# Fitting a minibinder to a HicB antitoxin

A phenylalanine juts from a helix of the target, a bacterial HicB family antitoxin from a type II toxin-antitoxin system. Its ring offers a greasy foothold among polar neighbours, and the starting design, a 90-residue minibinder, laid a helix against it. All structures and changes in binding described here were computed, not measured.

Target sequence: MGRKHNISYLTIQVEPNDDGFLARCGDIEGAFAEGDTVQEAIFNCIDVIQMIFEYRRERGEKVIDKIEELPEKYGLTLAFPVEV

Starting binder: GPYFVTFEVETERGWGEATVSPGETKEEIEEAFRAELENFDVTEEDFRGTIRIPFPEDDEDVSQEELTEFARLAIDIFFEVIEELEEENQ

That phenylalanine was the target's F43. Besides covering it with its second helix, the binder paired its third strand with the target strand around L10 and I12. Each trial made one or two substitutions in the parent, meaning the best design up to that point.

## The helix over F43

Trial 1 put A71G and R72F into the binder, making it likely a poorer binder than the parent. R72 had rested on the target's F43 and I46, formed a salt bridge with D47 and hydrogen-bonded to Q50, while A71 had no steady contact. The variant could not be placed reliably on the target. Phenylalanine cannot make those polar bonds and glycine tends to loosen helices, so either could have been responsible.

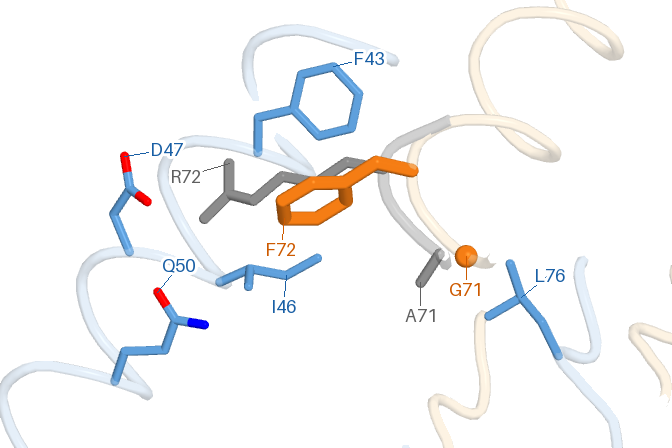
R72F and A71G near the target's F43, I46, D47 and Q50, with old side chains in gray, new ones in orange and target residues in blue. Here and below, any dashes link polar atoms that lie close in one sampled model; only those that persist from model to model count as bonds in the text.

## The third strand and its flanking loops

Carrying F55I in trial 2, the binder improved in predicted binding and became the new parent. In the loop after the third strand, F55 had lain against the target's L10 and F53. Isoleucine kept the backbone hydrogen bond to S8 and the L10 contact, and traded F53 for S8, Y9 and I64. A compact, branched side chain may have fitted this corner better than a flat ring, though the pose also shifted.

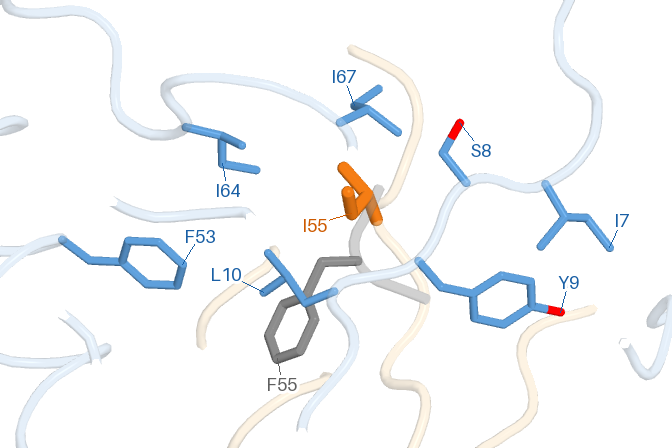
F55I among the target's S8, Y9, L10, F53 and I64.

With E8Q and I51Q in trial 3, the binder was expected to hold the target more loosely. In the first strand, Q8 turned a glancing contact with the target's T77 into packing and a backbone hydrogen bond. In the third, Q51 lost isoleucine's backbone bond to I12 and its packing against I42. A polar amide at that hydrophobic spot was the likelier culprit, but neither substitution was tested alone.

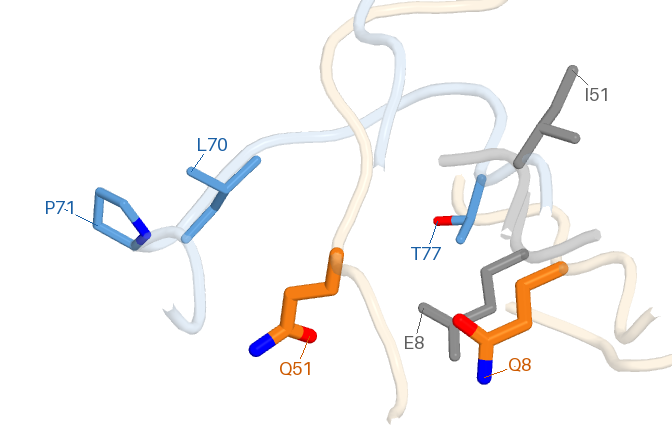
I51Q and E8Q near the target's L70, P71 and T77, with the old binder laid onto the new pose.

Under E44L and T50I in trial 4, the modelled interface became stronger, and both substitutions were carried forward. The loop residue E44 had hydrogen-bonded to the target's T37 and the backbone of V38 and Q39, whereas leucine only grazed F21 and V38. On the strand, T50 had leaned on T11, while isoleucine lightly brushed T11 through Q13. These contacts did not explain the gain. It may have come from the shifted pose, in which the binder's R48 met the target's E15 and its D76 met F43.

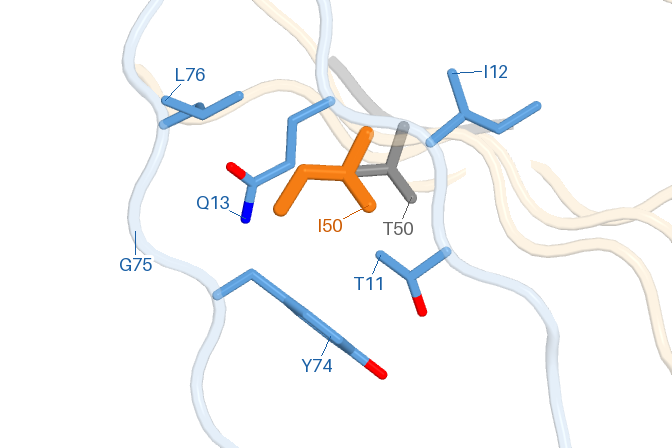
T50I beside the target's T11, I12 and Q13.

In trial 5, G49E and Q64D strongly disfavoured the predicted interaction. Locally, both added something: E49 kept the strand's backbone bond to the target's V14 and reached L78, while D64, on the helix, stayed against F53 and gained a salt bridge with R57. However, the binder's F47 lost V14 and its R48 lost E15. Giving position 49 a side chain may have disturbed the neighbouring loop, although D64 could have shared the blame.

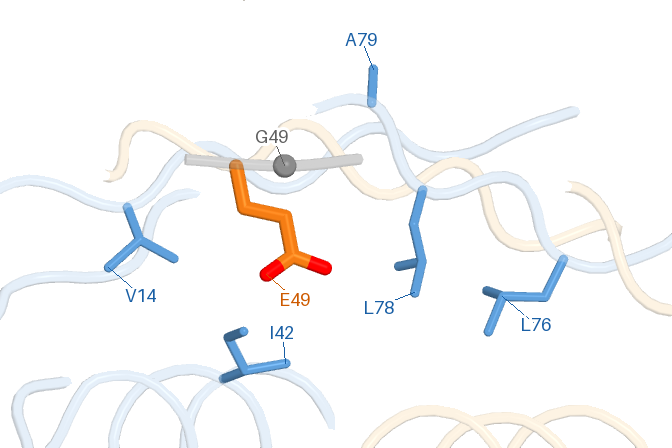
G49E near the target's V14, I42 and L78.

Carrying R52A in trial 6, the binder formed a much weaker computed interaction than the parent. Arginine had stretched across the target's Y9 and T11, while alanine touched Y9 and T77. The pose moved, and the binder's F47 and R48 lost their contact with V14 and salt bridge with E15, respectively. The long side chain may have helped seat the whole strand.

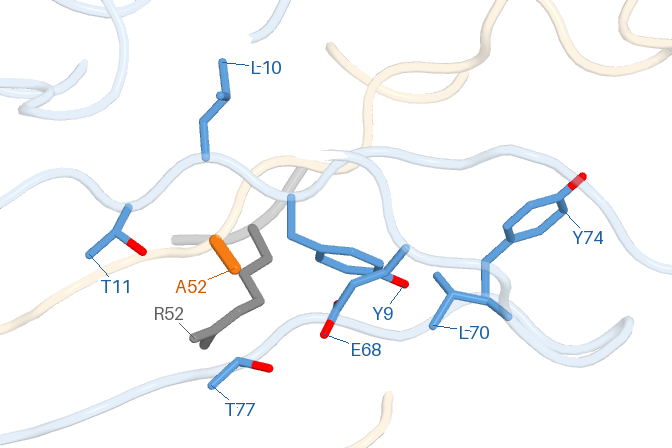
R52A beside the target's Y9, T11 and T77.

Trial 7 combined E45M and I55T, giving what was likely a far poorer binder. Loop position 45 only skimmed the target's F21 either way. T55 kept the backbone bond to S8 and still touched I64, but let go of Y9 and L10, and the salt bridge from the binder's R48 to E15 disappeared. Threonine shares isoleucine's branching but is smaller and more polar, which plausibly hurt here, though its effect was not isolated.

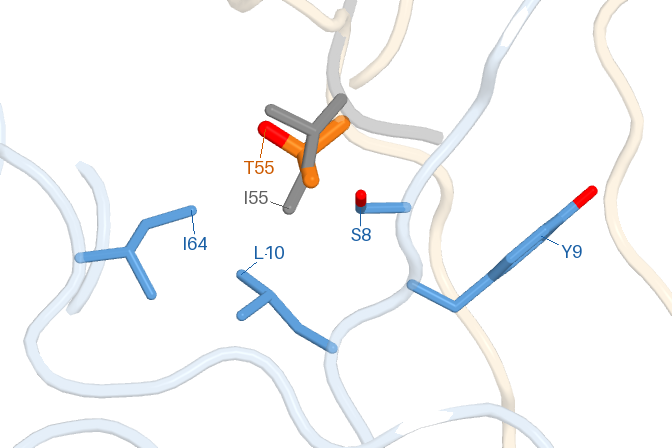
I55T with the target's S8, Y9, L10 and I64.

## The helix face and a nearby loop

With D76M in trial 8, the binder was impaired in predicted binding. Aspartate had sat against the target's F43. Methionine might seem the more natural partner for an aromatic ring, but in the shifted pose it scarcely reached it. Extra hydrophobicity apparently offered little without a close fit.

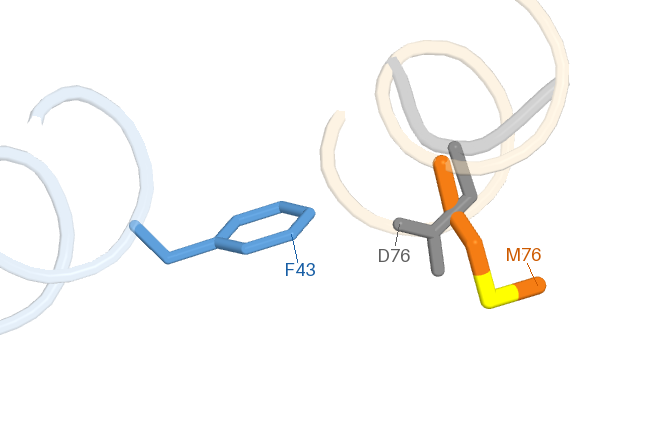
D76M next to the target's F43.

Given R72K in trial 9, the binder was expected to bind about as before, and the parent was retained. Lysine reproduced arginine's packing on the target's F43 and I46, its salt bridge with D47 and its hydrogen bond to Q50. Both residues have a greasy stem and a positive tip, which seemed to be what this mixed patch needed.

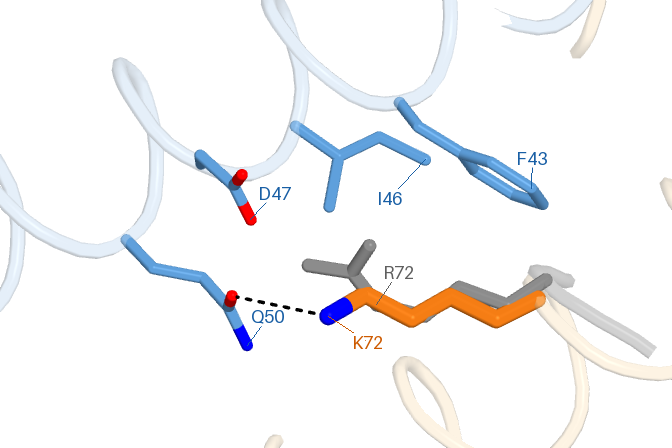
R72K with the target's F43, I46, D47 and Q50.

Under V42F in trial 10, the modelled interface became weaker. Neither side chain made steady contact with the target from this binder loop, so the contacts offered no explanation. The larger ring may have strained the binder's own packing.

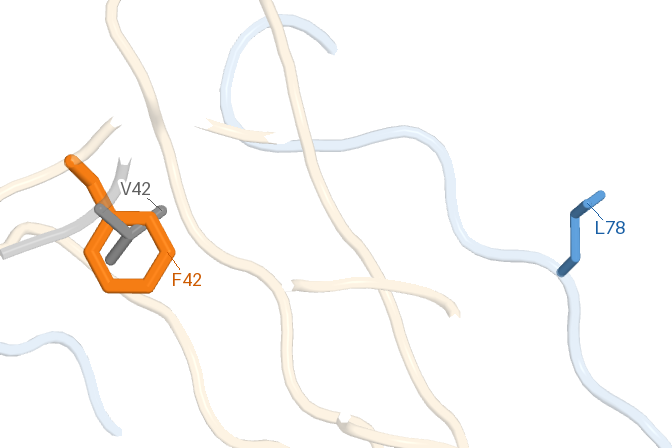
V42F near the target's L78.

## The middle of the paired strand

In trial 11, I53Y strongly disfavoured the predicted interaction. The backbone hydrogen bond to the target's L10 survived, but the binder's I55 lost Y9 and its Q64 lost F53. Tyrosine's bulky ring and hydroxyl may have fitted poorly and displaced the surrounding contacts.

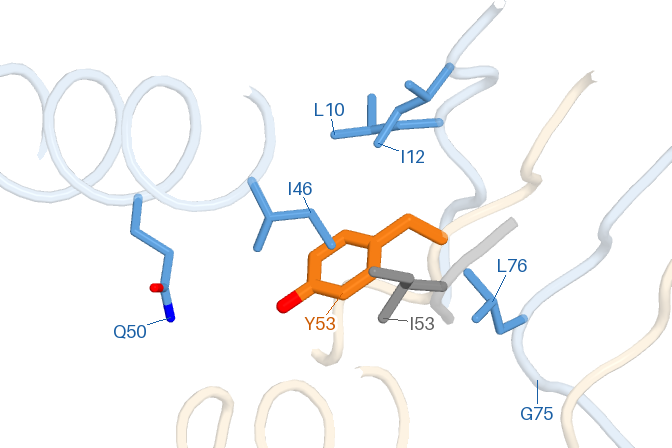
I53Y near the target's L10, I12, I46 and Q50, with the old binder laid onto the new pose.

Carrying I53V and D76G in trial 12, the binder had a far weaker predicted interaction than the parent. I53 had paired with the target's L10 and D76 had touched F43, but no dependable pose emerged for the variant. Valine trims the strand side chain and glycine may destabilise the helix; their effects could not be separated.

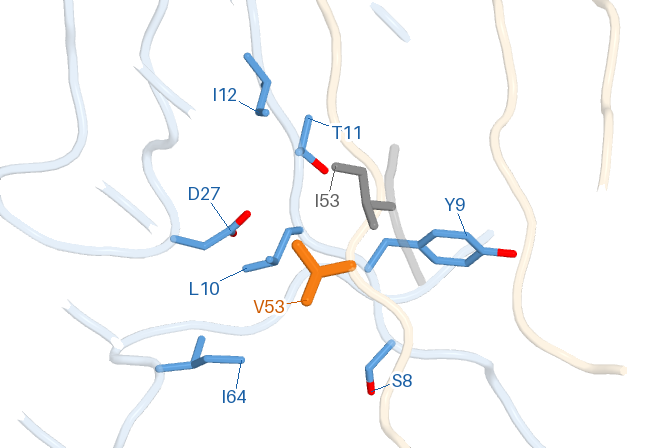
I53V near the target's L10, T11 and I12, with the variant laid onto the earlier design's pose.

R52S, in trial 13, likely made a poorer binder. Serine kept the contact with the target's Y9 but lost T11. As with alanine, a short, neutral side chain seemed a poor stand-in for arginine, though the contacts did not show why serine cost less.

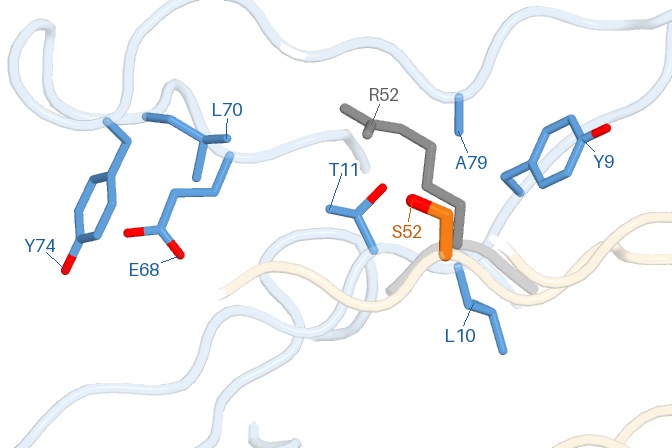
R52S beside the target's Y9 and T11.

With R52K in trial 14, predicted binding was essentially unchanged, and arginine stayed. Lysine also touched the target's Y9 and lost T11, so the T11 contact alone could not account for the earlier losses. Length, positive charge or both probably mattered more.

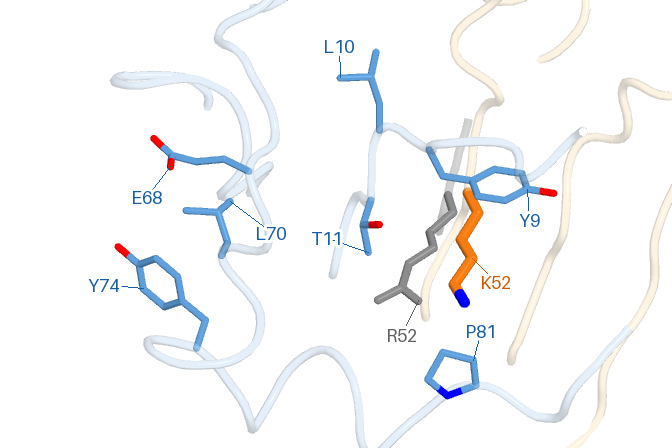
R52K near the target's Y9, T11 and E68.

With R52E in trial 15, the binder was expected to hold the target far more loosely. Where arginine had covered the target's Y9 and T11, glutamate left the complex without a trustworthy pose. Across the series, a long, positive side chain fared best. Nearby acidic target residues such as E68 could explain this, although position 52 showed no salt bridge.

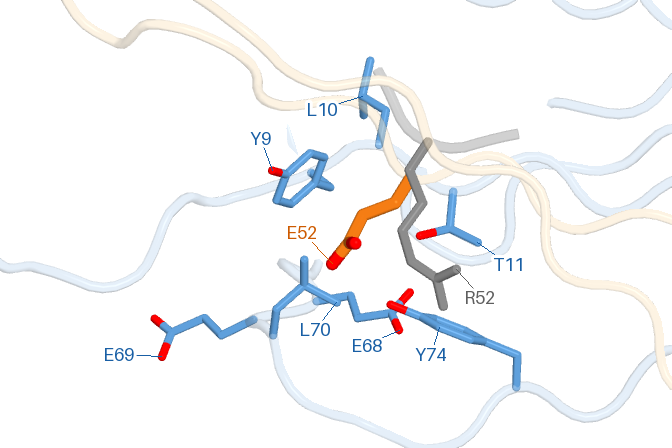
R52E near the target's Y9, T11, E68 and E69, with the variant laid onto the earlier design's pose.

## The rim of the interface

Under F4Y in trial 16, the computed interface became stronger, and this variant became the parent. Both rings made only fleeting contact with the target's Y9 from the binder's N-terminal loop. The added hydroxyl may have suited an exposed edge, and the pose shifted, but no new contact explained the gain.

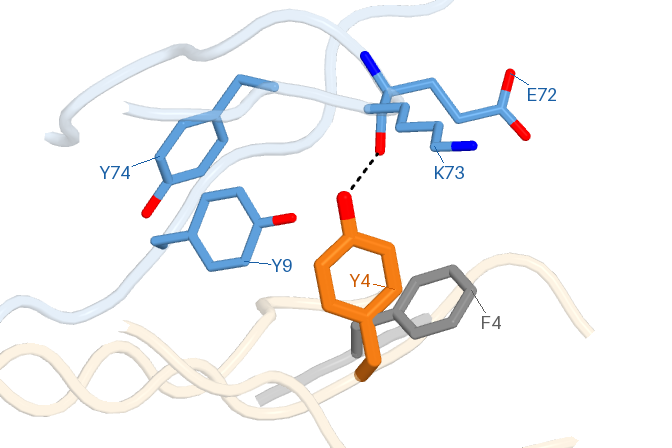
F4Y near the target's Y9, E72, K73 and Y74.

In trial 17, D46E and D58G heavily disfavoured the predicted interaction. D46 had grazed the target's P16, while E46 had no steady partner, and neither did position 58 before or after. Yet the pose moved, and the binder's Y3 lost I7, R52 lost T11 and I55 lost Y9. Either substitution may have reshaped a loop flanking the paired strand.

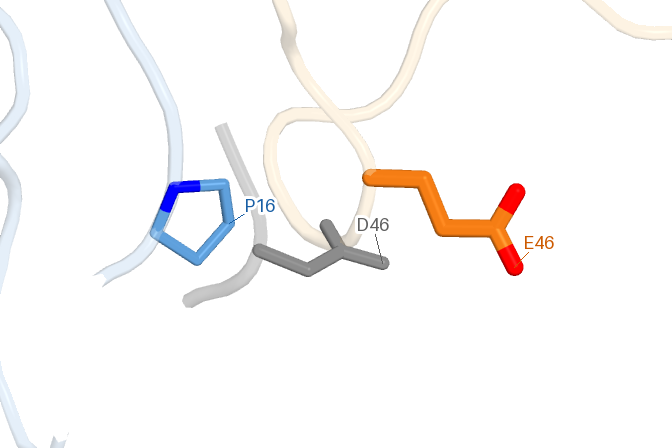
D46E beside the target's P16.

## What this target wants

The best design was the one from trial 16, carrying F4Y, E44L, T50I and F55I. It was predicted to bind far better than the starting design, with a confidently modelled interface.

Final binder: GPYYVTFEVETERGWGEATVSPGETKEEIEEAFRAELENFDVTLEDFRGIIRIPIPEDDEDVSQEELTEFARLAIDIFFEVIEELEEENQ

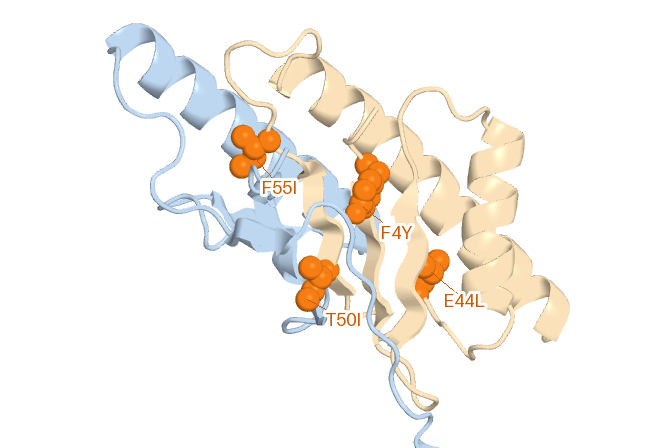
The final complex, with the target in pale blue, the binder in pale orange and side chains that differ from the start as orange spheres.

The predictions favoured a strand paired along the target's S8 to V14, through backbone bonds from binder positions 49, 51, 53 and 55. Isoleucine did best at 55, against the target's Y9, L10 and I64, and was not bettered at 51 or 53. Position 52 wanted arginine or lysine over Y9. Just before the strand, the binder kept G49, with F47 against the target's V14 and V38 and R48 bridging to E15.

On the helix, the models favoured a long, positive residue at 72, spanning the target's F43, I46, D47 and Q50, and aspartate over methionine at 76. The binder's hydrophobic I75 and F79, never varied, covered the target's V38, Q39, I42 and F43. At the rim, tyrosine was preferred at 4, and L44 and I50 helped as a pair.

The predictions argued against short or acidic residues at 52 and bulky rings at 42 or 53. With less certainty, since these came in pairs, they also disfavoured polar residues at 51 or 55, glutamate at 49, and new glycines in the helix or the loop after the strand.